Mutating a nanobody against ribonuclease HI

The target is ribonuclease HI from Pasteurella multocida.

Target sequence: MQKQIEIFTDGSCLGNPGPGGIGVLLRYKQHEKQISAGYFLTTNNRMELRAVIEALNTLKEPCSVTLHSDSQYMKNGITKWIFNWKKNNWKASTGKPVKNQDLWIQLDQAIQRHHINWQWVKGHSGHIENEICDQLAKAGAENPTLQDVGYQPE

Starting nanobody, numbered sequentially along the chain: QWQLVESGGGLVQAGGSLRLSCTASGFTISGAIMGWYRQTAGNEREWVAFISKNGGTAYADSVKGRFTISRDNAKNTVYLQMNSLKPEDTAVYYCATFSYRLSGKVSWGQGTPVTVSS

The two are predicted to dock like this:
Amino acid sequence: MQKQIEIFTDGSCLGNPGPGGIGVLLRYKQHEKQISAGYFLTTNNRMELRAVIEALNTLKEPCSVTLHSDSQYMKNGITKWIFNWKKNNWKASTGKPVKNQDLWIQLDQAIQRHHINWQWVKGHSGHIENEICDQLAKAGAENPTLQDVGYQPE
Amino acid sequence: QWQLVESGGGLVQAGGSLRLSCTASGFTISGAIMGWYRQTAGNEREWVAFISKNGGTAYADSVKGRFTISRDNAKNTVYLQMNSLKPEDTAVYYCATFSYRLSGKVSWGQGTPVTVSS
Repeated sequence: MQKQIEIFTDGSCLGNPGPGGIGVLLRYKQHEKQISAGYFLTTNNRMELRAVIEALNTLKEPCSVTLHSDSQYMKNGITKWIFNWKKNNWKASTGKPVKNQDLWIQLDQAIQRHHINWQWVKGHSGHIENEICDQLAKAGAENPTLQDVGYQPE
Repeated sequence: QWQLVESGGGLVQAGGSLRLSCTASGFTISGAIMGWYRQTAGNEREWVAFISKNGGTAYADSVKGRFTISRDNAKNTVYLQMNSLKPEDTAVYYCATFSYRLSGKVSWGQGTPVTVSS
């Protein structure tokens, strides 16, 4: 029987592009783990994707995951765009790589390892877990230590 | 109200050095991320370097190994040491700060021009 994991994520970015961060809360029964990390130069959308990627990569075995996110960008990708992107070898209609292709590929690989029940939440809803993740993401953005490998500023 | 004021720009021969300064007034930089951007005519501003409140740094690939960002919190000033200057470094250089107090928007100084002659 797979472990039942609840995950809450948020991404934040100052300036966009600019310093950014991720916030993650993982819950298994009464146990919680928090992740906060900051990146020197990135975008808001990349931090939203990376928060989920890092959260799922923390899991050491296949799990049943309820994953909460307020990212409309990620929602559109997961529910609409990803099927055609994979069919078209991750290329946009212009023949160029889809924007943030590197992270979309990583996310797709990470979600394949688990059973994901997506819970798309409205931003700034006031729920405590979303507020914790917002604070963790902002803390990361305010003290970056990592580079967002693969980000190509225009 | 708060301001960022850049200084230290000028004319320099290729291979030369300049040190830019950015002094903040109206707020303290000790808790802020500080950065440098540059802009050539007709182009968007290009990121050059960031320094975190704890002194961690990051650089654009085009300036790594030649430019050094530093901060002096006691003087409320951030610096950009530019060595081994190339003509392609010619730009107006802008100091920047980032804060959630400003709704995540970047705040800029007025810029200091740098010209590198061949």

Every structure and outcome here reflects a computed view of the interface, not a laboratory measurement.

The binder is first altered by S52N in CDR2, and its predicted grip tightens. Serine already rests against target P144. Asparagine keeps that contact, and its longer amide side chain adds a hydrogen bond to the proline's backbone, which plausibly outweighs a lost contact between binder F50 and target G18. This variant becomes the working design.

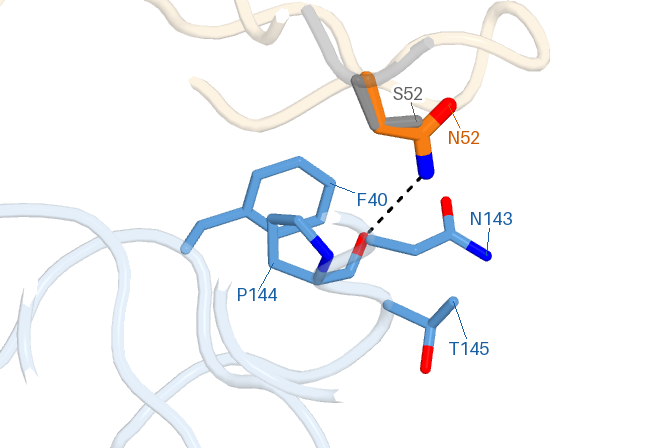
S52N, with the old side chain gray, the new one orange, and target F40, N143, P144 and T145 blue. Dashes in these pictures mark polar contacts in a single prediction; a bond that most other predictions lack is treated as absent in the text.

With I33L in CDR1 and F98S in CDR3, predicted binding ranks below that of the working design. Position 33 loses target E142 and position 98 loses target G15. A new salt bridge from binder R101 to target E142 does not compensate. Serine probably covers this nonpolar loop surface less well than an aromatic ring, though either mutation could be responsible. Neither is kept.

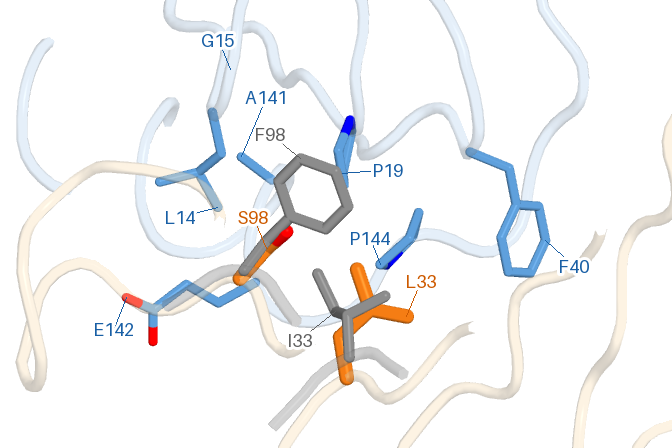
I33L and F98S near target L14, G15, P19, E142 and P144.

For K53R in CDR2, the predicted call is no difference. Lysine lies against target N143, whereas arginine hydrogen-bonds to the backbone of target E142. Binder N52 and Y100 each lose some packing, so the exchanges may cancel. Lysine stays.

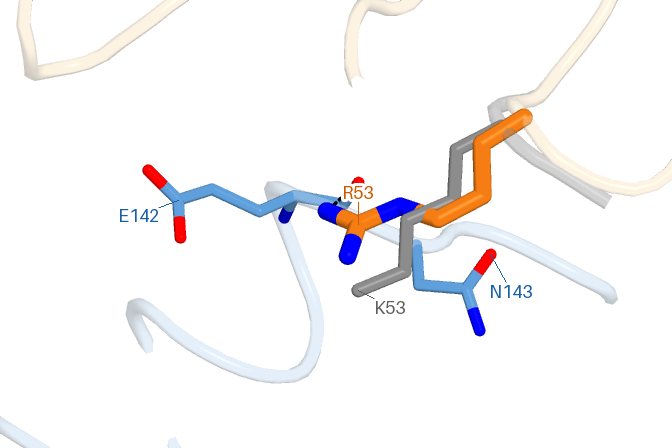
K53R beside target E142 and N143.

In terms of predicted binding, I33V in CDR1 with G56N in CDR2 is an improvement. The smaller valine retains isoleucine's contacts with target P19, E142 and P144, while binder N56 only grazes target F40 and T145. Binder N52 gains packing against target N143, suggesting that the loop settles more snugly, but the contacts do not reveal which mutation helps. Both are carried forward.

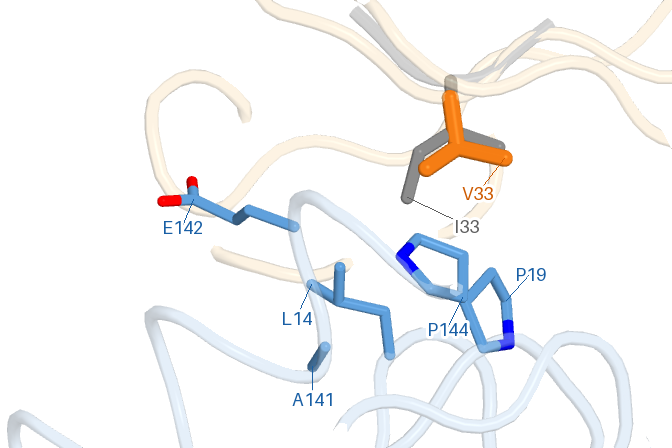
I33V among target P19, E142 and P144.

Next comes the variant with F50E in CDR2 and G104V in CDR3: it is predicted to bind far better. Phenylalanine spans target P19, F40 and L41, while glutamate keeps only F40. Binder V104 gives up glycine's light touch on target L14 and G15, although binder K105 now meets that leucine. Trading an aromatic ring for a charge beside nonpolar residues would usually look costly, and these contacts do not explain so large a gain. Both mutations join the working design.

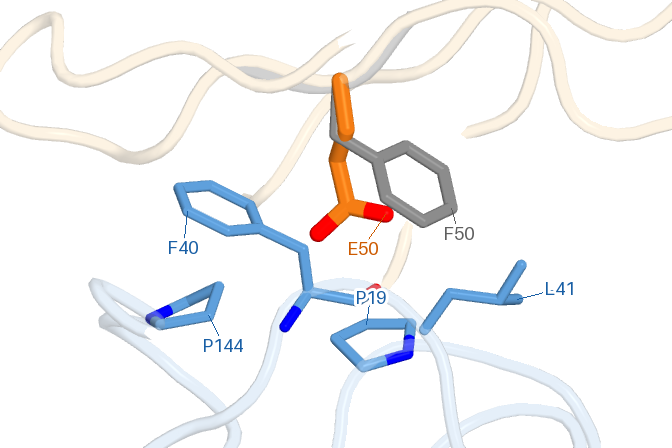
F50E near target P19, F40, L41 and P144.

The effect of T28A in CDR1 and N54G in CDR2 is to leave modelled binding about the same. Position 28 has no lasting contact either way. Glycine removes the side-chain hydrogen bond to target N143, but the backbone of binder K53 supplies another, perhaps compensating. The pair is not adopted.

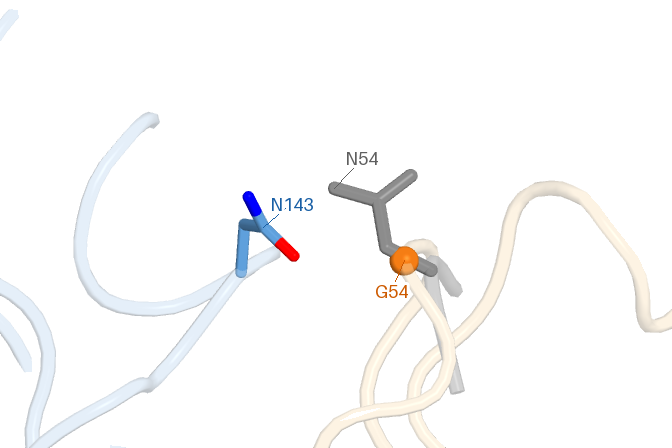
N54G beside target N143.

The binder is next altered by E50N and N52L, and its predicted grip loosens greatly. No reliable placement emerges, so the new contacts are unknown. Leucine's side chain cannot replace asparagine's hydrogen bonds to target N143 and P144, and its bulk may fit poorly, but E50N could also be the cause. Both are discarded.

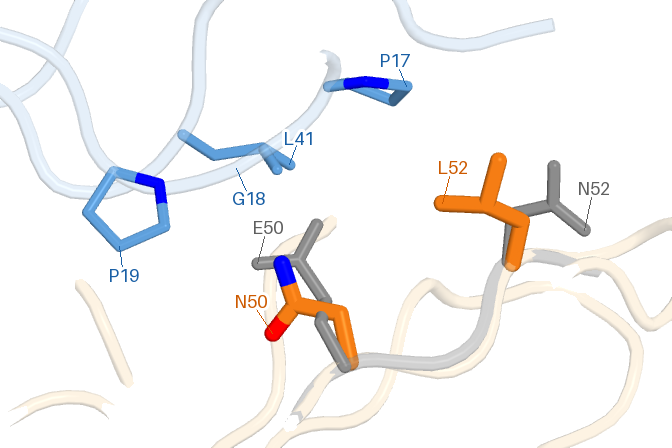
N52L and E50N, with the old binder overlaid on the new pose, near target P17, G18, P19 and L41.

With K53R and N54G together, modelled binding ranks below that of the working design. Arginine again turns from target N143 to E142, while glycine gives up its predecessor's hydrogen bond to N143. Each mutation is tolerated in an earlier variant, but together they seem to leave that target asparagine poorly held. The working design stands.

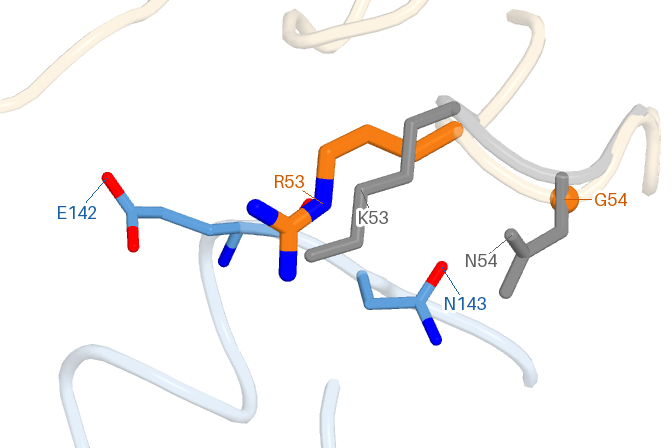
K53R and N54G beside target E142 and N143.

For N52G with S103G in CDR3, the computed verdict is no difference. Binder G52 forfeits the hydrogen bonds to target N143 and P144, but binder K53 shifts to target E142, forming a salt bridge and a bond between backbones. CDR2 apparently has a second, comparable way to hold this stretch. Position 103 makes no lasting contact, and neither mutation is retained.

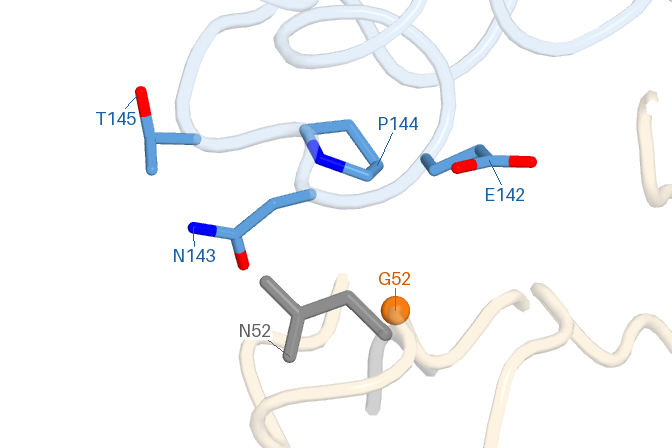
N52G near target E142, N143, P144 and T145.

In terms of expected binding, combining K53N, N54I and N56I is a large step backward. Binder K53 and N54 both engage target N143 in the working design, whereas the variant cannot be placed with confidence. Replacing two amides with branched hydrocarbons may suit this polar edge badly, though no single mutation can be blamed. All are dropped.

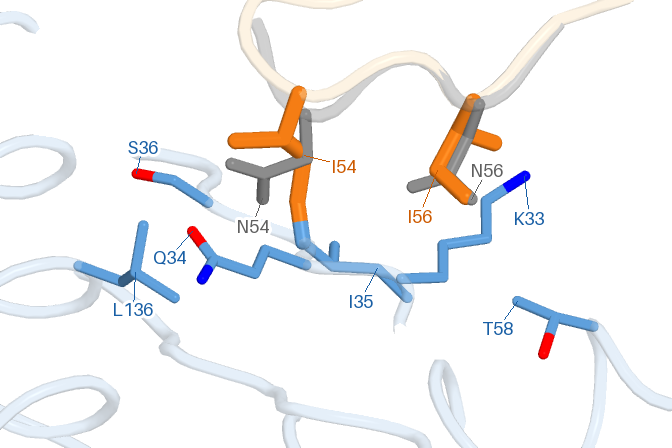
N54I and N56I, with the old binder overlaid on the new pose, near target K33, Q34, I35 and S36.

Now take the variant with K53R, Y100H and R101K: it is predicted to bind far worse. In CDR3, tyrosine hydrogen-bonds to target S12 and nestles against target L14, K138, A141 and E142. The shorter histidine loses S12 and A141, while position 101 loses only a glancing contact. Since K53R alone is neutral, tyrosine's lost reach is a likely explanation, though it is not tested separately. None is kept.

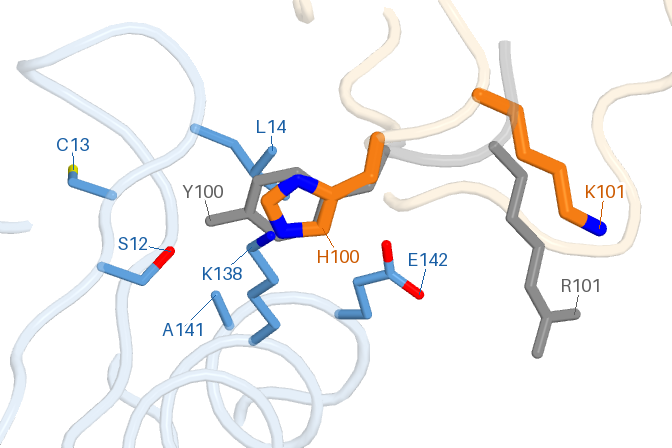
Y100H and R101K near target S12, L14, K138, A141 and E142.

The effect of E50F, N52G and N54G is reduced binding in the prediction. Phenylalanine regains target P19 and L41, so broader packing does not guarantee a better design. The glycines remove side-chain hydrogen bonds, although backbone bonds form to target E142 and N143. Glutamate may be preferable at 50, or the paired glycines may make CDR2 too flexible. The working design is unchanged.

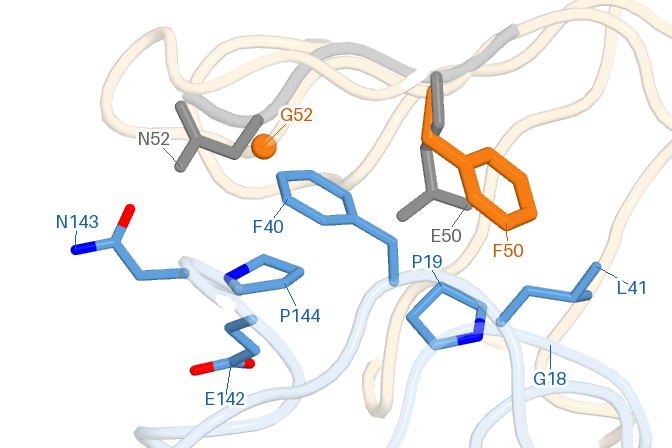
E50F and N52G near target P19, F40, L41, N143 and P144.

The binder is then altered by N52S, N54Q and K105L, and its predicted grip stays about as it was. Serine and glutamine both preserve hydrogen bonds to target N143, though the bond to the target P144 backbone goes. In CDR3, leucine takes over lysine's packing against target L14, suggesting that this contact needs no charge. These mutations are set aside.

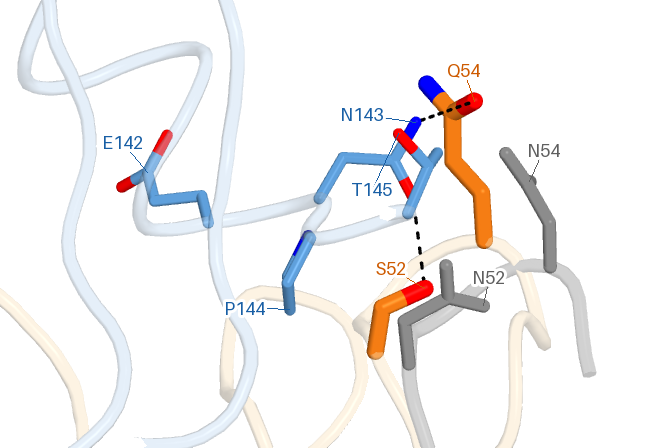
N52S and N54Q beside target E142, N143, P144 and T145.

With M34N in CDR1, N52G and V104G, predicted binding ranks above that of the working design. Position 52 again loses its hydrogen bonds, while the backbones of binder K53 and N54 bond to target E142 and N143, respectively. The binder's restored G104 brushes target G15, and position 34 has no lasting contact before or after. N52G brings no gain alongside S103G, so its partners here may matter, perhaps by shaping the loops. All three join the working design.

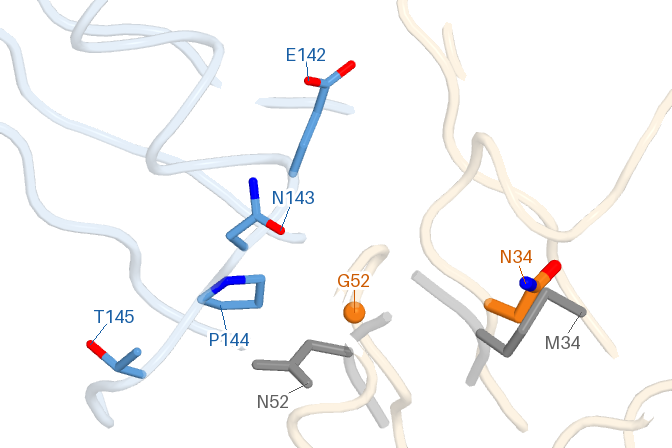
N52G and M34N with target E142, N143, P144 and T145.

For K53S in CDR2 with S99I in CDR3, the predicted call is far worse. In the working design, binder K53 lies against target E142 and bonds to it backbone to backbone, while binder S99 only skims target L14. The variant has no trustworthy placement, so its contacts cannot explain the loss. Serine may be too short to replace lysine's packing, or isoleucine may disturb the loop between binder F98 and Y100. Neither mutation is kept.

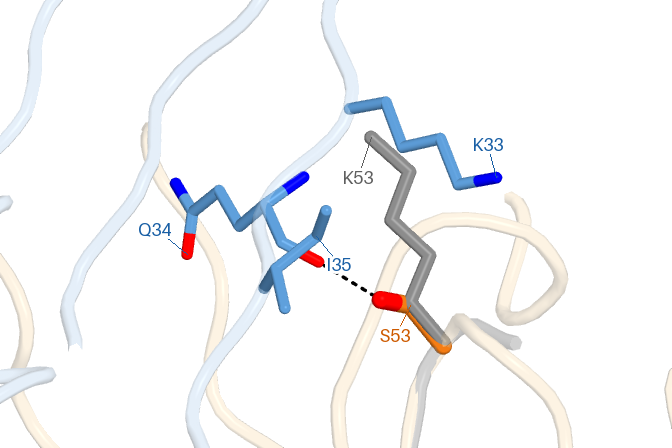
K53S, with the old binder overlaid on the new pose, near target K33, Q34 and I35.

The working design reached through M34N, N52G and V104G is the best overall, with a confidently modelled interface and far better predicted binding than the start. Its net mutations are I33V, M34N, F50E, S52G and G56N.

Final sequence: QWQLVESGGGLVQAGGSLRLSCTASGFTISGAVNGWYRQTAGNEREWVAEIGKNGNTAYADSVKGRFTISRDNAKNTVYLQMNSLKPEDTAVYYCATFSYRLSGKVSWGQGTPVTVSS

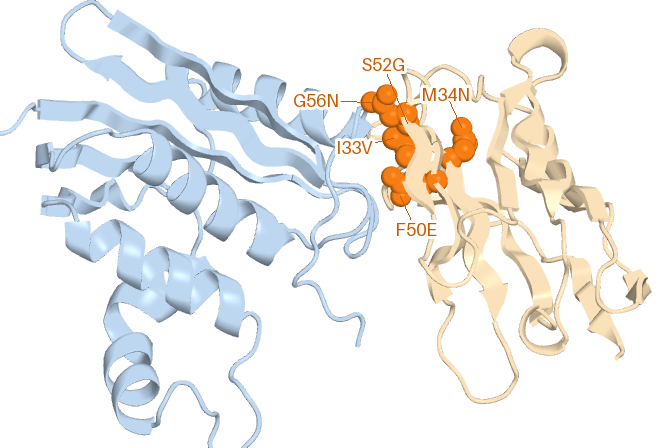
The final complex, with the target pale blue, the binder pale orange, and side chains that differ from the start as orange spheres.

The predictions favor a binder with two aromatic anchors in CDR3: F98 against target L14, G15 and P19, and Y100 reaching target S12 and the helix bearing K138, A141 and E142. A compact valine at binder position 33 suits target P19 and E142, while binder W47 and A58 cover target L41 and F40. Designs with glutamate at binder position 50 fare best, although its contribution is never isolated.

Along target E142 to P144, the predictions favor hydrogen bonds from CDR2, through side chains or backbone. That means glycine or a small polar residue at binder position 52, lysine at 53, and amides at 54 and 56. They disfavor variants that put bulky aliphatic residues at 52, 54, 56 or 99, shorten K53, pair R53 with G54, or shrink the aromatic anchors, though each warning comes from combined mutations.